Substitutions in a minibinder against a protein phosphatase 2C domain-containing protein

The target was a protein phosphatase 2C domain-containing protein from Sphingomonadaceae.

Target sequence, possibly one domain of the protein: MPDWTWAAASRRGTAHVTTGDGLQDAYRVLTVAGFIIAIACDGAGSTRYGRLGAVIATRVLSRRAAKWVGRHRRLPSPVMMEMWVAEVRLAIFVHADRRGCAMGAFAATLVLAISNGISTLTAHVGDGAVVAQCAGFNEIIALSWPESGQYASTTFFLTDDAVRLRIGIVTDIAVDRVAVLTDGLERLALDFAGKAAHAPFFRSIFGPVASSICVGRNQRLSAQLADFLSSDSVNARTDDDKTLVVAALR

Starting minibinder sequence: MTVEEVLEEIEEALKKLDDDAEEILEYVNEIMKEAKSGKDDDDFEFSYKDERVLLKRFKPILKIVKKRLQ

This is the structural model for those sequences.
Amino acid sequence: MPDWTWAAASRRGTAHVTTGDGLQDAYRVLTVAGFIIAIACDGAGSTRYGRLGAVIATRVLSRRAAKWVGRHRRLPSPVMMEMWVAEVRLAIFVHADRRGCAMGAFAATLVLAISNGISTLTAHVGDGAVVAQCAGFNEIIALSWPESGQYASTTFFLTDDAVRLRIGIVTDIAVDRVAVLTDGLERLALDFAGKAAHAPFFRSIFGPVASSICVGRNQRLSAQLADFLSSDSVNARTDDDKTLVVAALR
Amino acid sequence: MTVEEVLEEIEEALKKLDDDAEEILEYVNEIMKEAKSGKDDDDFEFSYKDERVLLKRFKPILKIVKKRLQ
Repeated sequence: MPDWTWAAASRRGTAHVTTGDGLQDAYRVLTVAGFIIAIACDGAGSTRYGRLGAVIATRVLSRRAAKWVGRHRRLPSPVMMEMWVAEVRLAIFVHADRRGCAMGAFAATLVLAISNGISTLTAHVGDGAVVAQCAGFNEIIALSWPESGQYASTTFFLTDDAVRLRIGIVTDIAVDRVAVLTDGLERLALDFAGKAAHAPFFRSIFGPVASSICVGRNQRLSAQLADFLSSDSVNARTDDDKTLVVAALR
Repeated sequence: MTVEEVLEEIEEALKKLDDDAEEILEYVNEIMKEAKSGKDDDDFEFSYKDERVLLKRFKPILKIVKKRLQ
């Protein structure tokens, strides 16, 4: 059964340091039955409960996905993913109702990847991306690309009235490395003009994880990733919260 | 509609689906097991025994199933 090594970090953006706001991103990573499950959600900074919406999404989806792959040893179908996202929306509705506010107060995006290396599912609402390296090739591809509305400043959320859930299933391209990122890293990680992943960036973050003999979370590499995300060089390029999950097949 | 009526409609609709019916039924049964067990997921994973909340869990499922019959 294949195993994964992964590292992840989430760091508050400099814009939120300036305003005194806390981190609005949340993430969850699990390895189950040879699958990596990686989820990152960007809570909308303009909303009172964006962080909580992000946390709810990561917890609901990670538990449903982990139970599914542990039991079935295969990817969930698109219809199952649709149902799990509907469950996220219900959880948010219940939390909003208890607080006397609208679901929109919990606005959050979703970037999700589930993979055993042979097959990969992505589920995506809004911006952020899923990027992978093709097994046996030195090719890095975006499996799920950021989506914006008619205006580049428009973000789509799990809490939107008509949620824009995008699901990809890739069975004809094996991968041995997967990354999940929130929008704070898009300009560093993606070439928007070419609509492609920035390969040098991903090679530099995949290399250490792929070289590790660790199974599961590599805590030292995660701490180094956190230092990188907080570095002056990254903060010069982005002022938003930053979340990055990097995983490599053993 | 009551939870029982929505569940009956889901089950009848699932009999007509070619694909995914077994896994959707499995998911529906899992939700009911969670609701009955008293072993709740916490606030983030749904275990709401209130009929109003259960209806909000099942009505989207019925909508999805009916859409797939089209």

Every structure and outcome here reflects a computed prediction of the interface, and none was measured in a laboratory.

The first candidate combined E23W, F44N and I61L, and was predicted to be severely damaging relative to the starting design. Binder Glu23, on helix 2, had rested against target Trp68 and Met80, with a salt bridge to Arg74 and a hydrogen bond to Ser77. The binder's loop residue Phe44 had grazed target Val60 and Ala91, and its Ile61, on helix 3, had touched target Met83. The candidate could not be placed reliably on the target. Tryptophan cannot keep the salt bridge, but any of the substitutions might have been responsible.

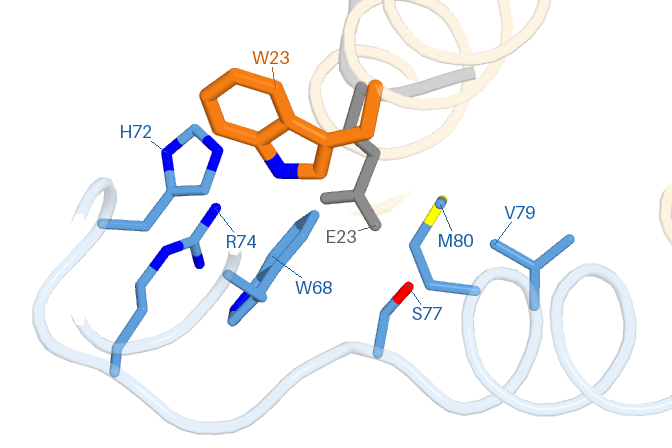
E23W is shown with the old side chain in gray, the new one in orange, and target residues including Trp68, Arg74 and Met80 in blue. Throughout, dashed lines are the polar contacts of just the one model drawn; some don't hold up in repeat predictions, and the text doesn't count them.

E23L, E26Q and F44L together were also predicted to be severely damaging. Binder Glu26, a turn along from Glu23, had formed a salt bridge with target Arg71 and a hydrogen bond with His72. No dependable binding arrangement emerged. Removing both acids facing target Arg71 and Arg74 was a plausible cause, although the smaller side chain at binder position 44 could also have mattered.

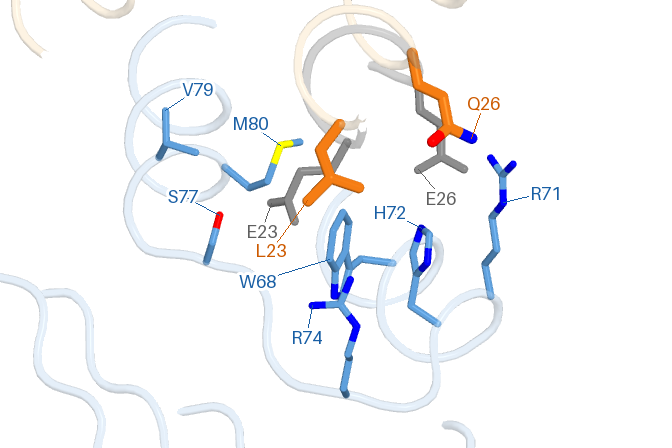
E23L and E26Q are shown near target Trp68, Arg71, His72 and Arg74.

E45L alone was predicted to be tolerated, with no real change. In the binder's loop, Glu45 had made no consistent contact, and leucine only brushed target Glu87 and His95. The position apparently contributed little in this setting, and the starting sequence remained the working design.

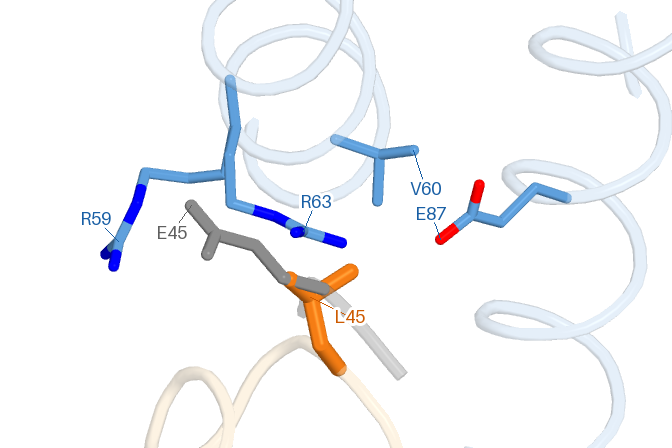
E45L is shown with target Arg59, Val60, Arg63 and Glu87.

The prediction for D43W was likewise neutral, and it was not carried forward. Binder Asp43 had a backbone hydrogen bond with target His95. Tryptophan kept it and added packing against target Leu52, Val55 and His95, while binder Phe46 lost its contact with target Leu90. A gain in one part of the loop may have been offset in another.

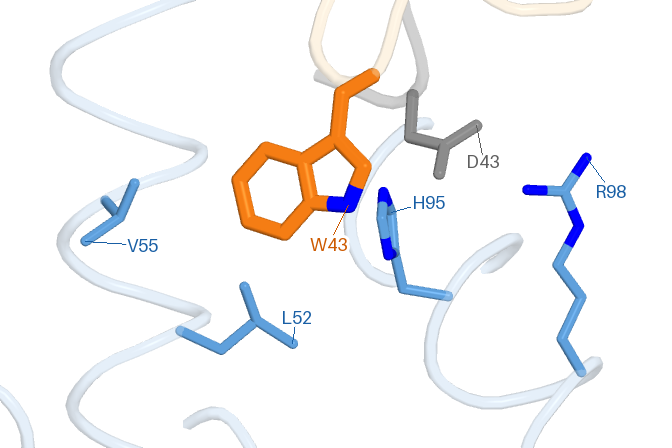
D43W is shown beside target Leu52, Val55, His95 and Arg98.

A candidate carrying E23W, E45D and R68W was predicted to be damaging. It replaced binder Glu23, the partner of target Arg74, shortened the unengaged binder Glu45, and put a bulky ring on helix 3 where binder Arg68 had met target Val79. Its placement was too uncertain to reveal new contacts. The recurrence of E23W cast suspicion on that substitution without isolating it.

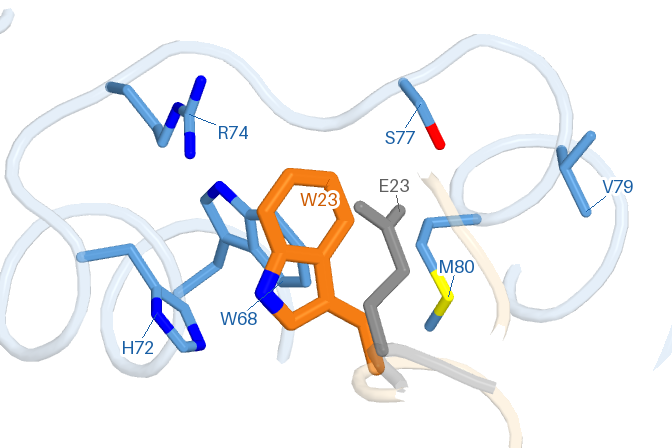
E23W is shown among target Trp68, Arg74, Ser77 and Met80.

F46L was predicted to be tolerated, leaving the working design unchanged. Binder Phe46 had leaned on target Leu90, whereas leucine met target Val94. Exchanging one hydrophobic contact for another along the same target helix seemed an even trade.

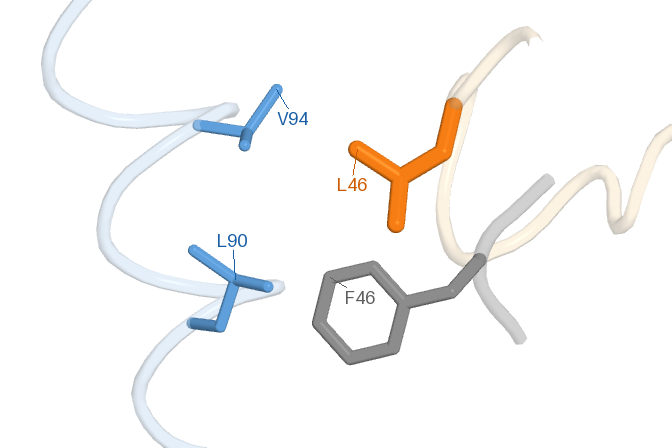
F46L is shown with target Leu90 and Val94, with the old binder laid onto the new pose.

Taken together, E23Y, R57Y and I64Y were predicted to be damaging. Binder Tyr23 lay against target Trp68, His72 and Arg74, with a hydrogen bond to Arg74 replacing the salt bridge. On helix 3, binder Tyr57 touched target Glu87 and Leu90 but gave up arginine's salt bridge to Glu87. Binder Tyr64 met target Val79 and Met83, where isoleucine had met Glu82 and Met83. Among other shifts, binder Ile24 and Arg68 lost target Val79. The large rings may have disturbed neighboring packing, though their effects could not be separated.

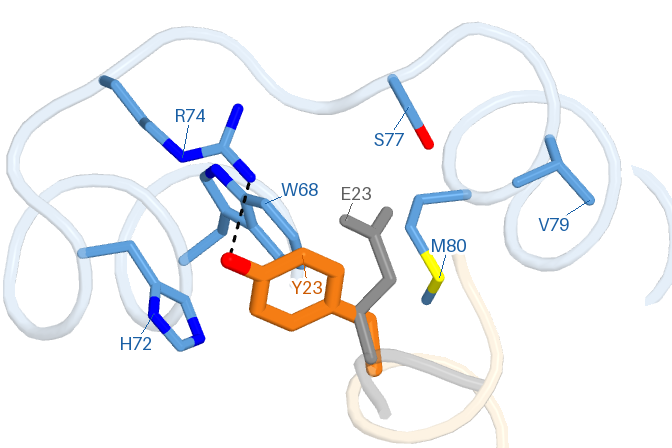
E23Y is shown near target Trp68, His72 and Arg74.

For Y27L with Y48I and R52Y, the predicted effect was severely damaging. Binder Tyr27, on helix 2, had nestled among target Arg64, Met80, Met83 and Trp84 and formed a hydrogen bond with Glu87. Binder Tyr48 and Arg52 had no regular partners. The candidate had no trustworthy placement, but the old contacts suggested Y27L as the main cause, since leucine lacks both the ring and the hydroxyl.

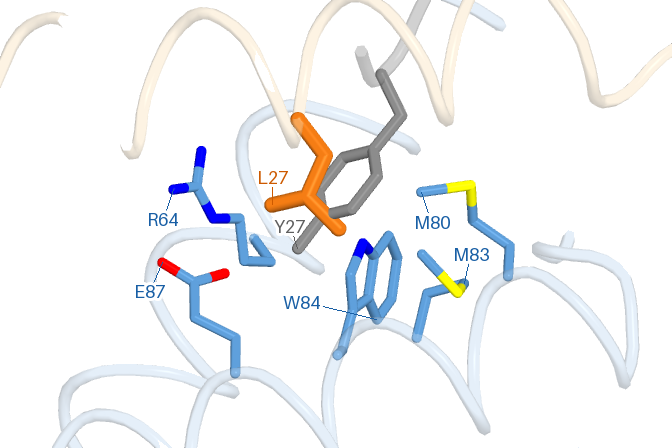
Y27L is shown with target Arg64, Met80, Met83, Trp84 and Glu87.

The combination of I24W, F46N and R68L was predicted to be severely damaging. Binder Ile24, on helix 2, had contacted target Val79 and Met83, while binder Phe46 and Arg68 had touched target Leu90 and Val79, respectively. Tryptophan might have crowded the helix contact, and asparagine might have suited a hydrophobic surface poorly. Without a reliable model of the complex, both ideas remained conjecture.

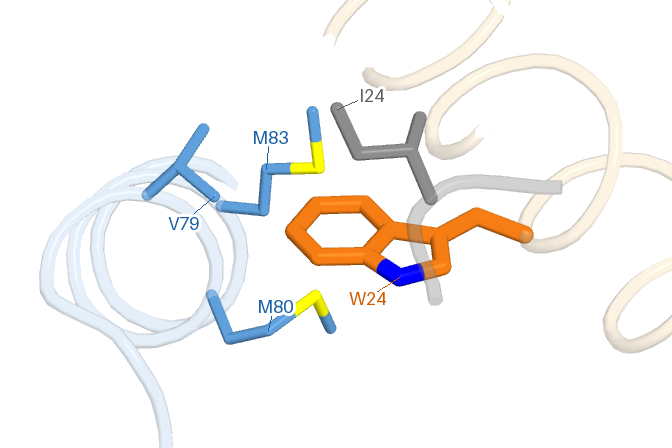
I24W is shown near target Val79, Met80 and Met83, with the candidate laid onto the earlier design's pose.

R57M on its own was predicted to be strongly advantageous, and this candidate became the working design. Binder Arg57 had touched target Leu90 and formed a salt bridge with Glu87, but it also sat close to the positively charged target Arg64. Methionine fitted against target Ala86, Glu87 and Leu90. Elsewhere, binder Phe44 gained target Val55, and binder Glu34 gained a salt bridge with target Arg63 while approaching the like-charged Glu87. Relief of repulsion and better nonpolar packing probably outweighed the lost salt bridge. Tyrosine had also removed the charge, but it was bulkier and came with other substitutions.

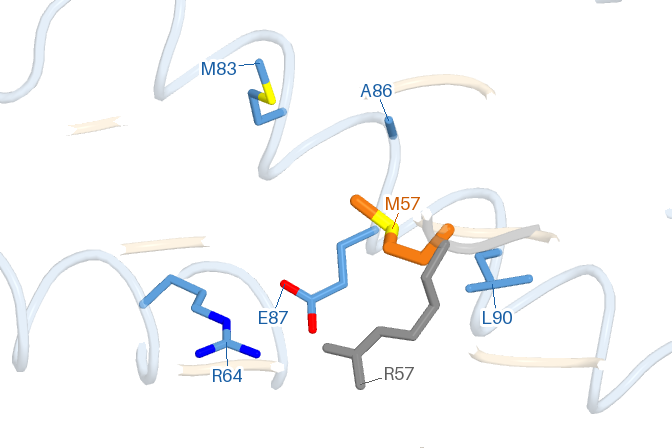
R57M is shown among target Arg64, Ala86, Glu87 and Leu90.

Against this working design, Y27I, F44H and F46M were predicted to be severely damaging. By now binder Phe44 lay against target Leu52, Val55, Ile56 and Arg59, and binder Phe46 against target Glu87, Leu90, Ala91 and Val94. The candidate replaced both, along with binder Tyr27 beside target Trp84, and no credible docking remained. Loss of aromatic packing was a reasonable explanation, though no single position could be blamed.

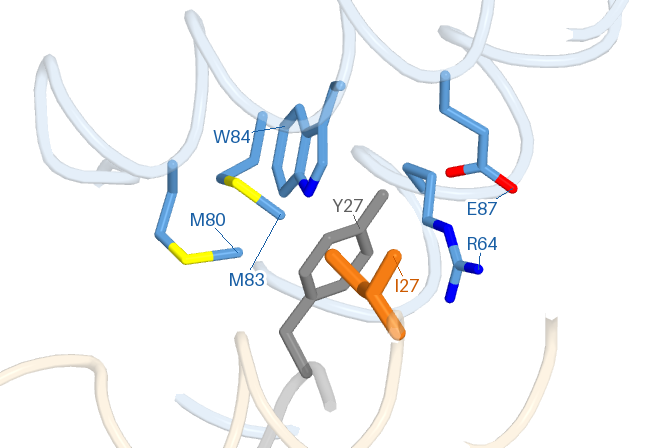
Y27I is shown beside target Arg64, Met80, Met83, Trp84 and Glu87.

I24V was predicted to be tolerated, without benefit, and was not kept. The shorter valine retained target Met83 but no longer reached Val79, while binder Tyr48 gained contact with target Leu90. These small changes may have balanced out.

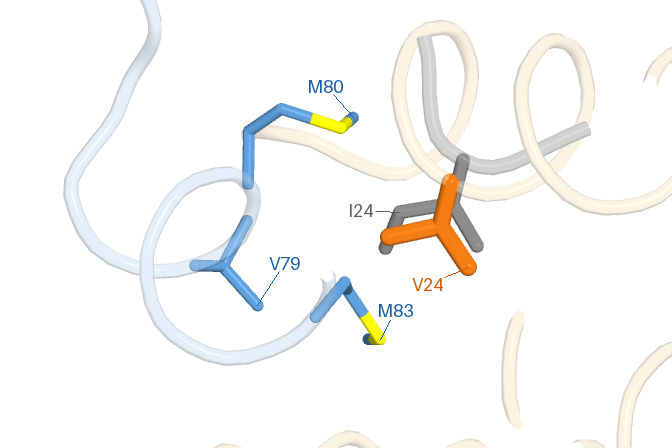
I24V is shown with target Val79, Met80 and Met83.

E30D, E45L and F46L were jointly predicted to be advantageous, and all entered the working design. On helix 2, binder Asp30 kept glutamate's salt bridge to target Lys67 and added one to Arg71. Binder Glu45 had by then acquired a salt bridge with target Arg63 and a backbone hydrogen bond with His95; leucine instead settled against target Arg59, Val60 and Arg63, and binder Asp43 took up a backbone bond with His95. Binder Leu46 kept target Leu90, Ala91 and Val94, although binder Val53 lost Leu90 and Val94. Arginine has a nonpolar stem, which may explain how leucine suited that basic patch. Each loop substitution had been neutral in the starting design, so the gain could have come from E30D, the combination or the changed surroundings.

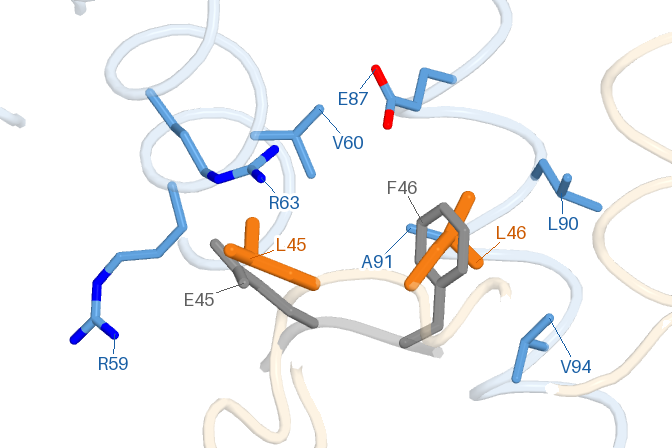
F46L and E45L are shown with target Arg59, Val60, Arg63, Leu90, Ala91 and Val94.

The candidate with S47D, Y48F and K56L was predicted to be advantageous and became the working design. Binder position 47, in the loop, stayed out of contact. Binder Phe48 lost tyrosine's hydrogen bond to target Glu87 and only skimmed Arg64 and Glu87. On helix 3, binder Leu56 kept lysine's contact with target Leu90 but not with Phe93. New salt bridges joined binder Asp40 to target Arg63 and binder Arg52 to target Asp97, and binder Glu34 no longer sat close to target Glu87. The benefit may therefore have been indirect, through better charge pairing, and could not be assigned to one substitution.

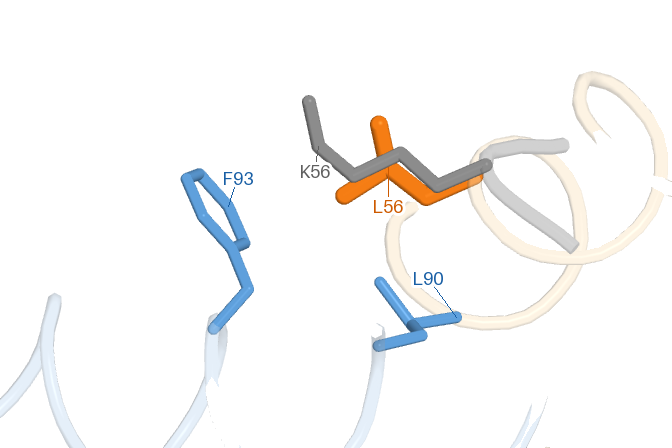
K56L is shown beside target Leu90 and Phe93.

I24V, tried again on the updated working design, was predicted to be damaging. Valine touched target Val79 and Met83 just as isoleucine had, and binder Lys67 gained a salt bridge with target Glu82. The contacts did not explain the decline, but the contrast with the earlier result suggested that tolerance depended on the rest of the binder.

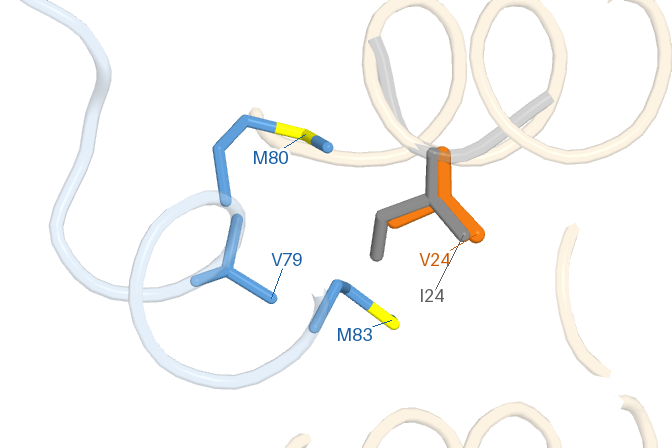
I24V is shown near target Val79, Met80 and Met83.

A damaging effect was also predicted for E11H, I24V and K39S. Binder position 11, on helix 1, stayed clear of the target, and the loop's Ser39 made only a glancing contact with target Arg63. Binder Val24 retained target Val79 and Met83, while binder Glu23 lost target Met80 and gained a hydrogen bond to the backbone of Ser77. Given the preceding candidate, I24V could have accounted for the result.

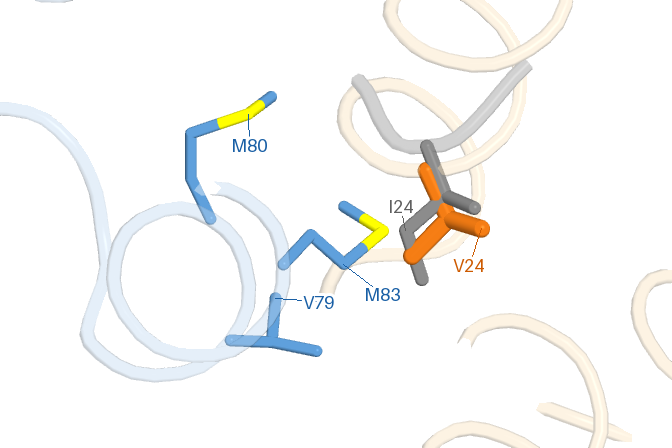
I24V is shown facing target Val79, Met80 and Met83.

D19G, M32I and E51P were predicted to be tolerated, and the working design stayed as it was. These binder positions lay in a loop, helix 2 and helix 3, respectively. None engaged the target consistently before or after, which probably explained the lack of effect.

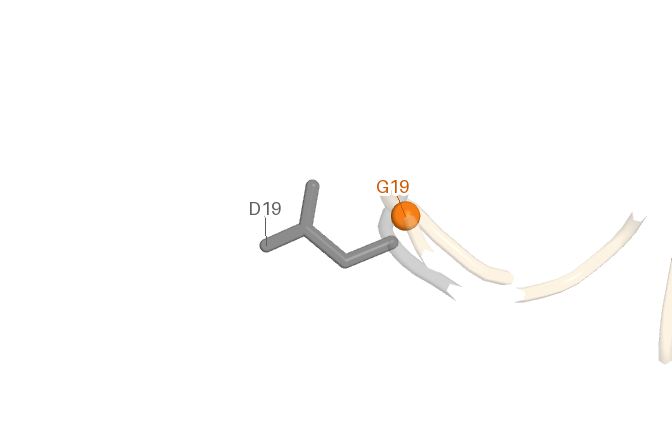
D19G is shown with no target residue close enough to be drawn.

L17I, D18E and R68A together were predicted to be damaging. Binder loop positions 17 and 18 had no lasting contacts in either form, while alanine removed the contact between binder Arg68 and target Val79. Binder Glu26 gained packing with target His72, but binder Glu23 lost target Met80, and binder Arg52 lost its salt bridge to target Asp97. Shortening Arg68 was the most direct explanation, though a shift in the loop remained possible.

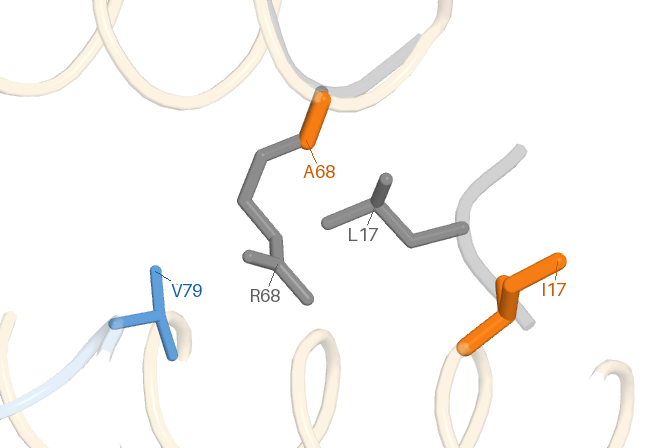
R68A and L17I are shown with target Val79.

The best design overall carried E30D, E45L, F46L, S47D, Y48F, K56L and R57M. This set was predicted to be strongly advantageous over the start, and its interface was modelled with confidence.

Final sequence: MTVEEVLEEIEEALKKLDDDAEEILEYVNDIMKEAKSGKDDDDFLLDFKDERVLLLMFKPILKIVKKRLQ

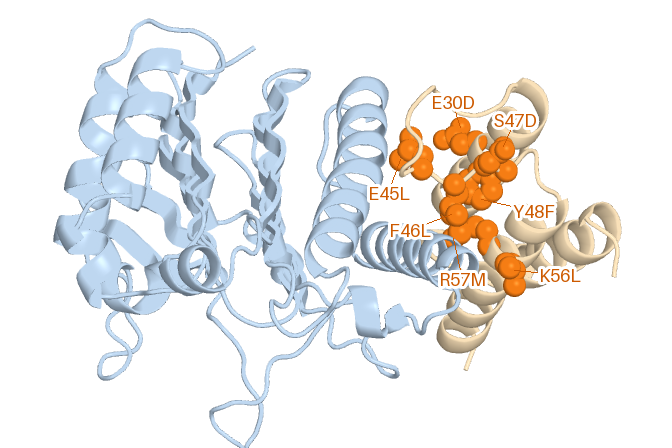
The whole final complex is shown with the target in pale blue, the binder in pale orange, and side chains that differ from the start as orange spheres.

The predictions favored a binder that covered the target's nonpolar helix surfaces and met the nearby basic residues with acids. The clearest preference was at binder position 57, where flexible, uncharged methionine outperformed arginine near target Arg64, Ala86 and Leu90. Binder Tyr27 supplied a ring against target Met80, Met83 and Trp84 and a hydrogen bond to Glu87. Binder Ile24, Ile61, Ile64 and the long Arg68 covered the patch around target Val79 and Met83. Hydrophobic side chains at binder positions 44 to 46 spanned the target from Leu52 and Val60 to Leu90 and Val94, with binder Leu56 also on Leu90.

Around this core, the favored design kept binder Glu23 beside target Trp68 and Ser77. Acids at binder positions 26, 30, 34, 40 and 42 paired with the target's basic run of Arg59, Arg63, Arg64, Lys67 and Arg71, and binder Arg52 paired with target Asp97. On the binder, the predictions argued against positive charge at position 57 and, in the final setting, valine at position 24. They also disfavored aliphatic replacements for Tyr27, hydrophobic or aromatic replacements for Glu23, tryptophan at position 24, and changes to Phe44 or Arg68, although those cautions rested only on candidates with several substitutions.